Mutating a minibinder against a MazG-like protein

The target was an NTP pyrophosphohydrolase MazG-like domain-containing protein from Bacillota.

Target sequence: MGEQQQRVKDWMARYGLGTDPQVRMLDLSSEVGELAKEVLRSTAYGTKPFTPTASLEEELGDCLFSLLCLSQCLGLEGEAALGKALEKYEKRFAERGTIGHQT

Starting minibinder sequence: LEEFLRVIEQAGGDEEAVQRIFRELYAAELRREAPNASPEIVAEHNAIVDSQANSAIALLRYQNQ

This is the structural model for those sequences.
Amino acid sequence: MGEQQQRVKDWMARYGLGTDPQVRMLDLSSEVGELAKEVLRSTAYGTKPFTPTASLEEELGDCLFSLLCLSQCLGLEGEAALGKALEKYEKRFAERGTIGHQT
Amino acid sequence: LEEFLRVIEQAGGDEEAVQRIFRELYAAELRREAPNASPEIVAEHNAIVDSQANSAIALLRYQNQ
Repeated sequence: MGEQQQRVKDWMARYGLGTDPQVRMLDLSSEVGELAKEVLRSTAYGTKPFTPTASLEEELGDCLFSLLCLSQCLGLEGEAALGKALEKYEKRFAERGTIGHQT
Repeated sequence: LEEFLRVIEQAGGDEEAVQRIFRELYAAELRREAPNASPEIVAEHNAIVDSQANSAIALLRYQNQ
């Protein structure tokens, strides 16, 4: 993740992508919406078993790119942030027997 | 991002028009691709549409600061 975030940083600089975190966040929101729609399409809107499509992979890639752009603009390392989240979930499981998402 | 900016421009900066345009675009797509979608799937699709419209309206408001 850290190596991939550096690649995205270099890409942003090379092509002059905007670095306003508010705009990058709203760009991520747009890509999440496209991914959500493609998940619906991957089951033919609930009428068929899940089948991944090339468009699903593309939208996932767009989300990862947008999230790394946002992380870069926030001055945060995405890989380290993920590591901290995973440590948090491990502690919850050790204390409760769940990671806290099972209601 | 490009879709948000396109819809904002088409709406002439009117927030209610942004929501209406998003709903029309996504409803047309749903009719073409899943005319027999269950009510539960239609509701999920509409929730995605409303979330997208709200984010585009947030962008519109941010640009007007």

All structures here were computed, and every verdict on binding was a prediction drawn from scoring a modeled interface, with nothing measured.

The first variant made L1Y at the binder's N-terminus, where the leucine rested against target D27 and its backbone hydrogen-bonded to target D27 and S30. Predicted affinity decreased, and the starting design remained the parent sequence. The tyrosine touched target V23 as well as D27 and kept the bond to S30, but the bond to D27 was gone. Accommodating the larger ring may have drawn the backbone away from that partner.

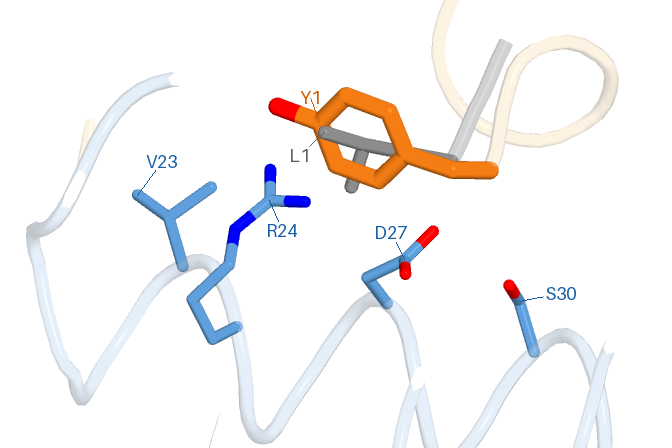
Binder mutation L1Y near target V23, R24, D27 and S30, with the old side chain in gray, the new one in orange and target residues in blue. Each close-up shows one of several predicted models, with close polar atoms joined by dashes; some don't hold up in repeat predictions, and the text doesn't count them.

I48A shortened an isoleucine in the binder's third helix that lay against target A36 and L40. The variant was far inferior by the score. It could not be placed reliably on the target, so its contacts were unknown. Alanine offers only a methyl group, and it probably left unfilled a hydrophobic space that the branched isoleucine had occupied.

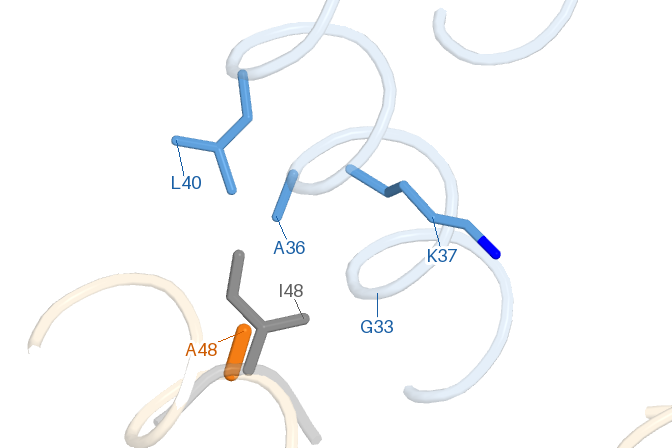
Binder mutation I48A with target G33, A36, K37 and L40.

Y26F+E29M+Y62D altered two regions at once. In the binder's second helix, Y26 and E29 both leaned on target K37, with E29 also forming a salt bridge to it. In the third helix, Y62 hydrogen-bonded to target D20 and covered D20, Q22 and V23. The combination was predicted to impair binding severely, and no dependable bound arrangement emerged. Removing a salt bridge and putting a carboxylate near target D20 were both plausible costs, but the three mutations could not be judged separately.

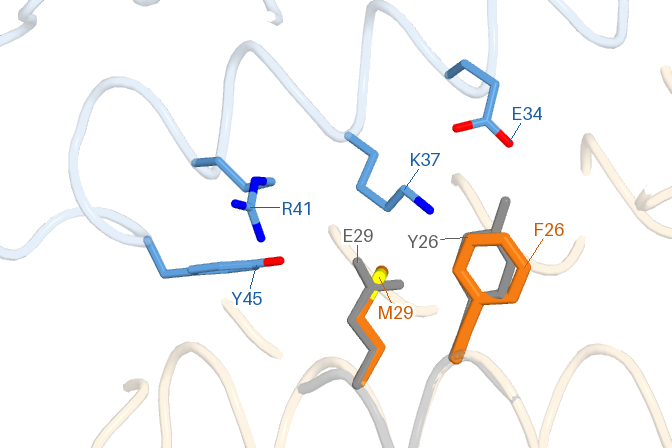
Binder mutations E29M and Y26F, overlaid on the parent's pose, with target E34, K37, R41 and Y45.

E3M replaced a glutamate in the binder's first helix that sat near another negative charge, target E34. The result was a poorer predicted binder than the parent sequence. The methionine only grazed E34. Relieving charge repulsion would ordinarily be expected to help, and the contacts did not explain why it failed to here.

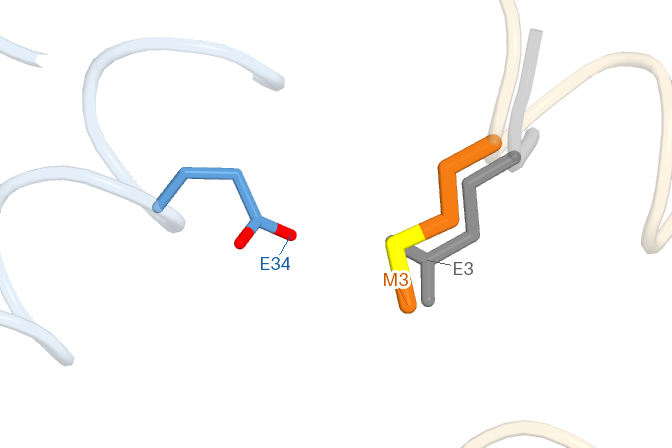
Binder mutation E3M beside target E34.

S51H enlarged a serine in the binder's third helix that had no consistent contact with the target. Predicted affinity increased, and the variant became the parent sequence. The histidine hydrogen-bonded to both the backbone and the side chain of target S29, and binder S55, one helical turn away, also gained a hydrogen bond to S29. The longer side chain apparently reached polar partners that had been too distant for serine.

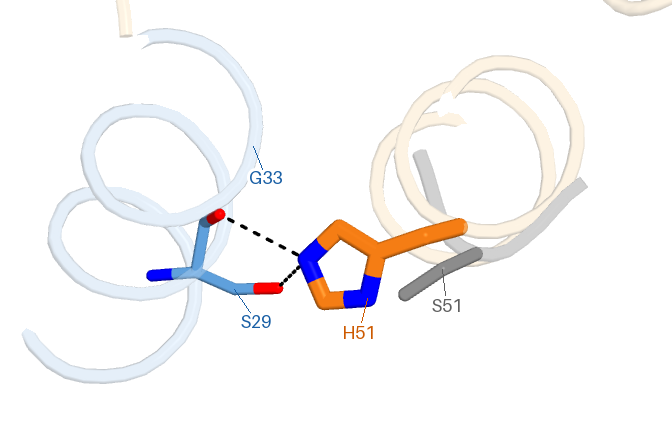
Binder mutation S51H with target S29 and G33.

Y26D put an aspartate in the binder's second helix, in place of the tyrosine lying against target K37. Predicted affinity decreased sharply. The aspartate formed a salt bridge with K37, and contacts appeared elsewhere, including a hydrogen bond from binder Q52 to target E34. However, binder E29 lost its packing against K37, binder E33 its salt bridge to target R41, and binder L1 its bond to target S30. Lysine has a long hydrocarbon stem as well as a charge, and a ring covering it was probably worth more than another ion pair.

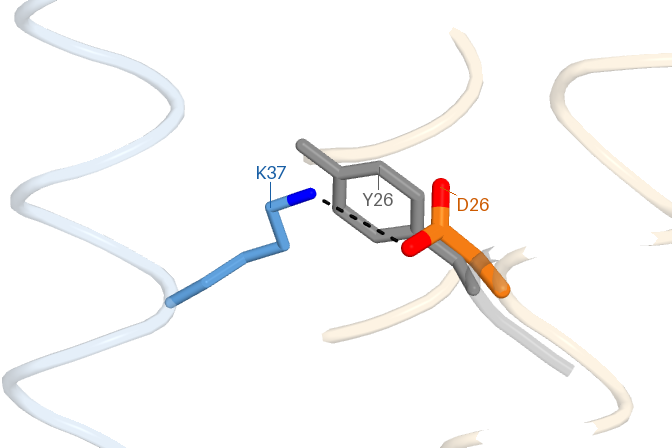
Binder mutation Y26D beside target K37.

Y26L exchanged the same tyrosine, still resting on target K37 in the parent sequence, for an aliphatic residue. This variant was inferior by the score. The leucine hardly reached K37. Its penalty was smaller than that of aspartate, but hydrophobicity alone seemed insufficient without the length and flat face of the tyrosine.

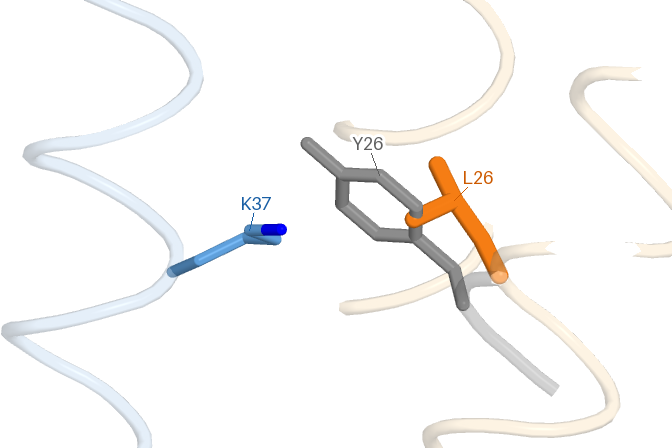
Binder mutation Y26L beside target K37.

E33L changed a glutamate in the binder's second helix that paired with target R41 and lay against target Y45. The mutation was predicted to impair binding. Leucine preserved the contact with Y45 but could not form the salt bridge, so the binder likely gave up a useful charge interaction without gaining a new partner.

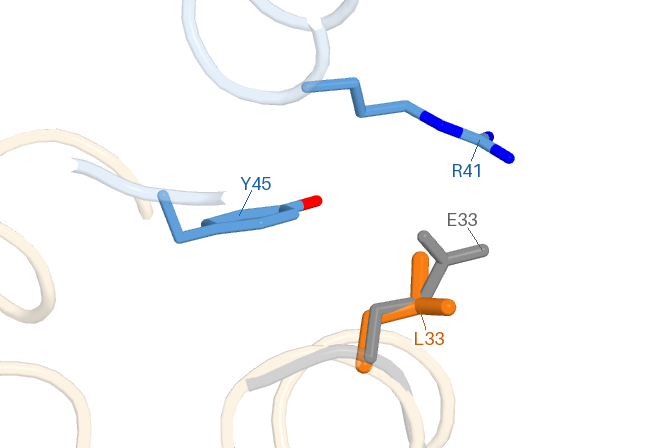
Binder mutation E33L with target R41 and Y45.

E44Q neutralized a glutamate in the binder's third helix that touched target L40. Predicted affinity was essentially unchanged, and the parent sequence was retained. Glutamine touched L40 just as glutamate had. The two side chains have nearly the same shape, which suggested that this contact depended little on charge.

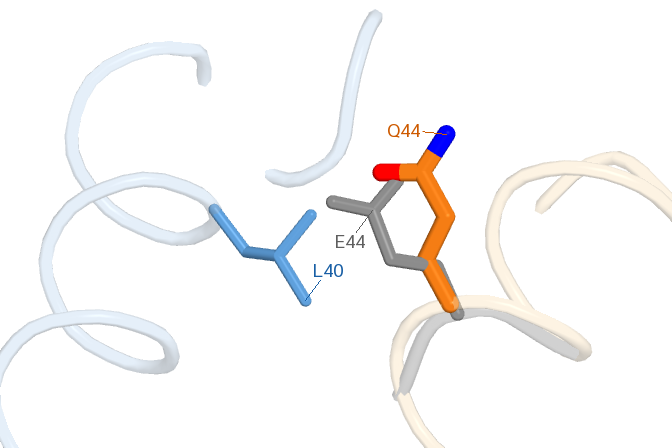
Binder mutation E44Q beside target L40.

E44L+I48E+L59F ran along the binder's third helix, where E44 met target L40, I48 fitted against target G33, A36 and L40, and L59 met target L26. The variant was a much poorer predicted binder. Its position on the target was too uncertain to assign contacts. I48E was the leading suspect, since burying a charge against nonpolar residues is costly and I48A had shown the position to be sensitive, although the other mutations may have contributed.

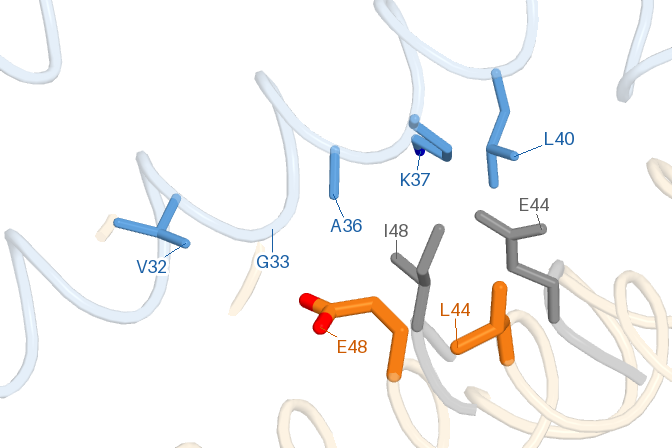
Binder mutations I48E and E44L with target V32, G33, A36, K37 and L40.

H45N replaced a histidine in the binder's third helix that, in the current parent sequence, only brushed target L40 and Y45. The variant was superior by the score, and H45N was carried forward with S51H. Asparagine made equally light contact, but binder E29 now rested on target Y45 and hydrogen-bonded to it, while binder E33 lost its salt bridge to target R41. The benefit may have been indirect, with the smaller residue leaving room for its neighbors to settle around Y45.

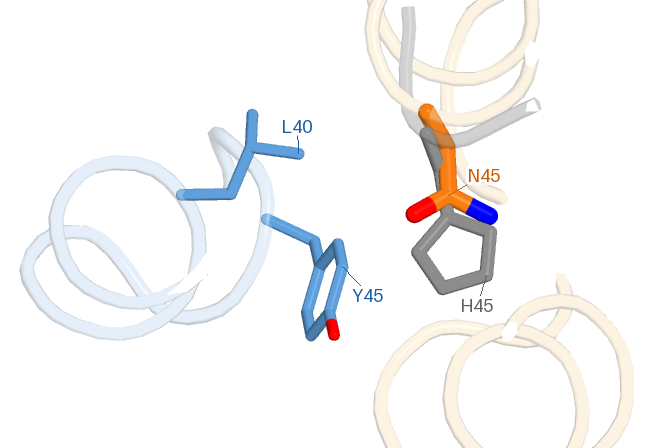
Binder mutation H45N with target L40 and Y45.

Y26D+E33M+S55T involved the binder's second and third helices. Beforehand, Y26 lay on target K37, E33 lay on target Y45, and S55 hydrogen-bonded to target S29. Predicted affinity decreased, so the set was not kept. D26 formed a salt bridge with K37, M33 stayed against Y45, and T55 kept the hydrogen bond while adding packing against target S29 and S30. Among other shifts, binder E29 lost its packing on Y45. Given the earlier result for Y26D alone, losing the tyrosine was the likeliest cost.

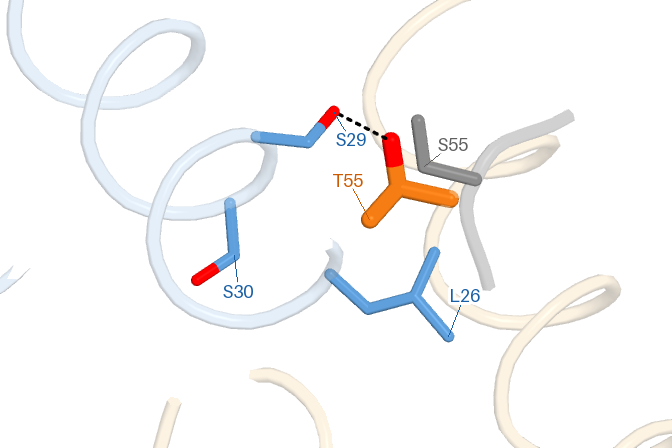
Binder mutation S55T with target L26, S29 and S30.

L30N introduced a polar amide where a leucine in the binder's second helix had pressed against target Y45. A large decrease in predicted affinity followed. The asparagine left Y45 and made only faint contact with target K37, and binder E29 also lost its packing against Y45. The leucine probably provided a nonpolar seat for the aromatic ring that helped organize the surrounding contacts.

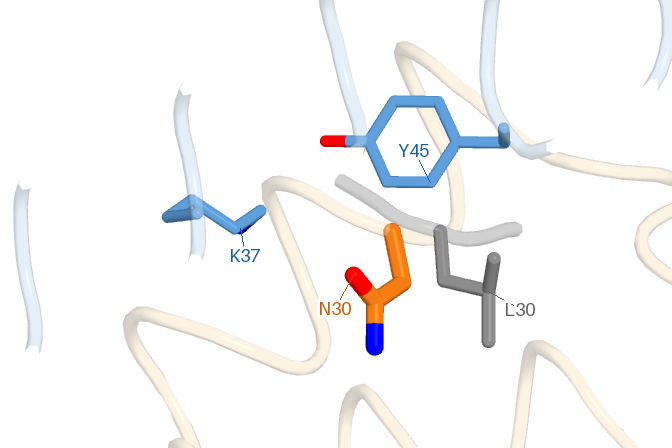
Binder mutation L30N with target K37 and Y45.

E33M+E44L+S55T changed the binder glutamates touching target Y45 and L40, respectively, along with the serine bonded to target S29. Together they were predicted to improve binding, and all three entered the parent sequence. M33 lay against Y45 and L44 against L40, while T55 kept the hydrogen bond and nestled against target L26, S29 and S30. The binder's N-terminus also shifted: L1 gave up its contacts with target D27 and S30, the backbones of L1 and F4 bonded to target E34, and E3 paired with target K37. Better coverage of nonpolar surface was a reasonable explanation, though no single mutation could be credited. Unlike E33L earlier, E33M had no salt bridge to sacrifice.

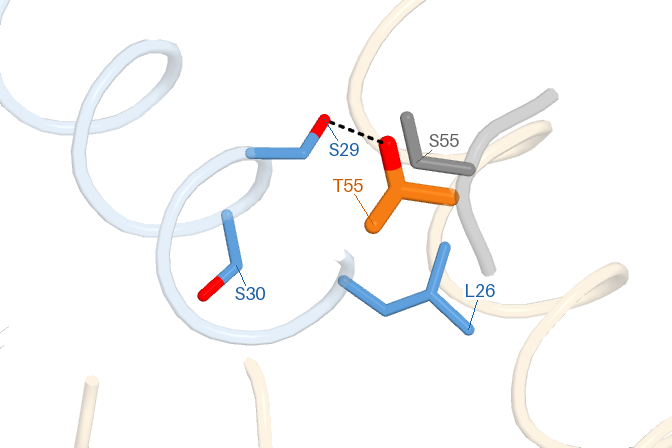
Target L26, S29 and S30 around binder mutation S55T.

Y26D was then tried alone on this parent sequence, in which the binder tyrosine still lay along target K37. By the score, it was greatly inferior. The aspartate again paired with K37, but binder E3 and E29 both lost their salt bridges to that lysine, and binder F4 lost its backbone bond to target E34. The new carboxylate seemed to compete for a charge that already had partners.

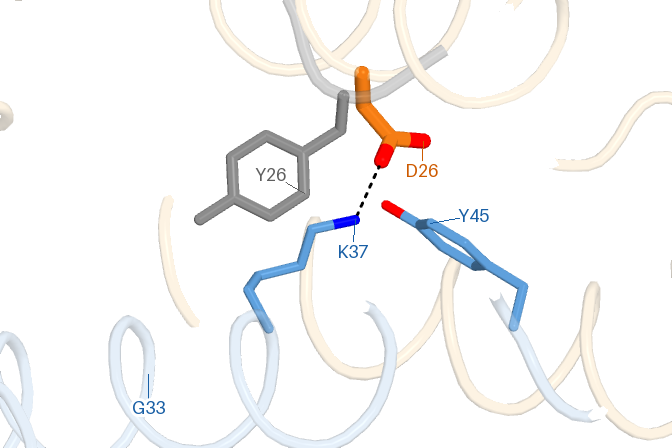
Binder mutation Y26D with target G33, K37 and Y45.

R31Q removed a positive charge from the binder's second helix, at a position with no lasting target contact. The variant was about level with the parent sequence by the score and was not adopted. Glutamine likewise found no regular partner on the target, consistent with a position outside the interface.

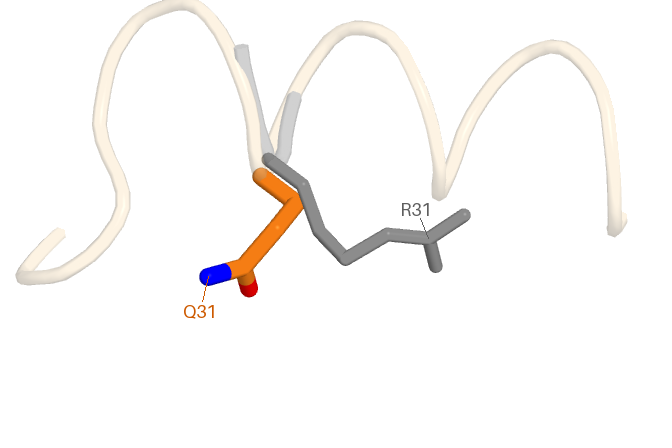
Binder mutation R31Q, with no target residue near enough to be drawn.

Y26D+N36D+Q63R replaced the binder tyrosine on target K37, a loop asparagine without stable target contacts, and a third-helix glutamine that skimmed target V23. This gave a poorer predicted binder. D26 formed its salt bridge with K37, while D36 and R63 did not engage the target steadily. Binder N45 gained a hydrogen bond to K37, but binder E3 lost its pairing there, and the binder's N-terminal backbone bonds to target E34 disappeared. Y26D probably drove the decline, although the contacts did not clearly explain why it was milder than with Y26D alone.

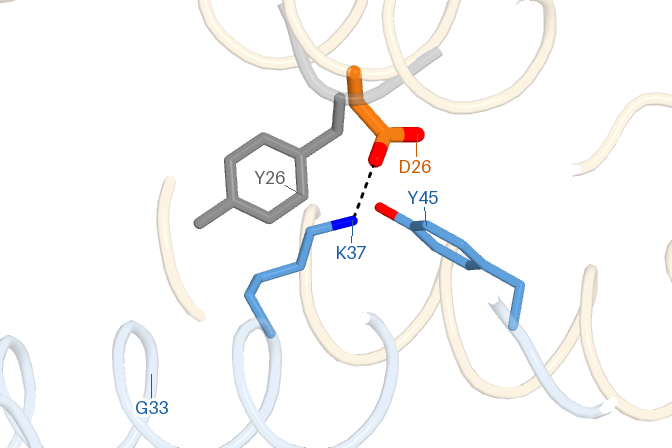
Target G33, K37 and Y45 around binder mutation Y26D.

F4Y+Y26E+H51Q placed a mutation in each binder helix. F4 had touched target S30 and bonded through its backbone to target E34, Y26 had rested on target K37, and H51 had hydrogen-bonded to target S29. Predicted affinity decreased steeply. Y4 bonded to the backbone of S30 and lay against S30 and E34, E26 both touched K37 and formed a salt bridge with it, and Q51 preserved the bonds to S29. Meanwhile, binder E29 lost its salt bridge to K37 and its hydrogen bond to target Y45. An acid at binder position 26 may again have disturbed that network, but its effect was not isolated.

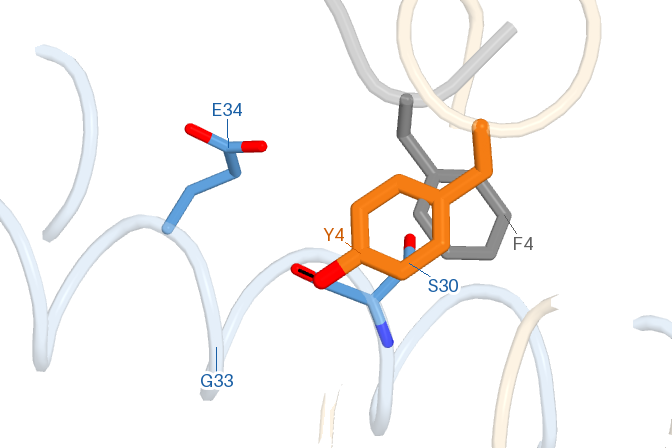
Binder mutation F4Y with target S30, G33 and E34.

The best design overall carried E33M+E44L+H45N+S51H+S55T. It was a far better predicted binder than the starting design, and its interface was modeled with confidence.

Final minibinder sequence: LEEFLRVIEQAGGDEEAVQRIFRELYAAELRRMAPNASPEIVALNNAIVDHQANTAIALLRYQNQ

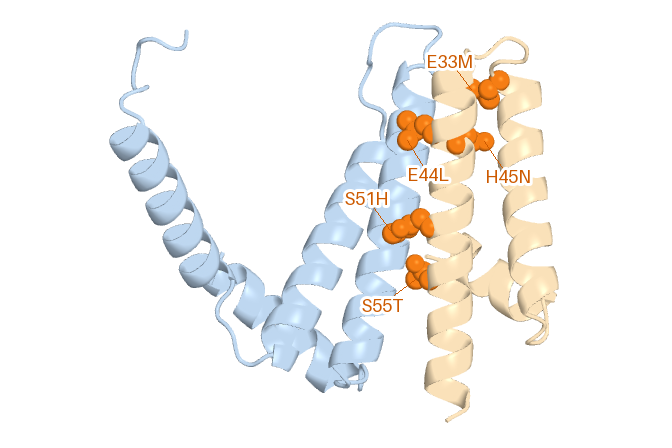
The whole final complex, with the target in pale blue, the binder in pale orange and the side chains that differ from the start as orange spheres.

Against this target, the predictions favored nonpolar coverage of target A36, L40 and Y45. Binder I48 and L30 had the strongest support, since shrinking the first or making the second polar was very costly. M33 and L44 added to that surface, although they succeeded only as part of a set, and asparagine was preferred to histidine at nearby binder position 45. Around target S29, the predictions favored hydrogen-bonding side chains, with histidine at binder position 51 and, as part of the same successful set, threonine at 55. Binder L59 on target L26 and binder Y62 on target D20, Q22 and V23 extended the interface, but neither was tested alone.

At target K37, the predictions favored a tyrosine at binder position 26, with the charge met by binder E3 and E29. The changes they argued against were an acid or a leucine in place of that tyrosine, a small or probably a charged residue at binder position 48, a polar amide at 30, tyrosine at 1, methionine at 3, and the removal of a working salt bridge when the replacement gained no new contact.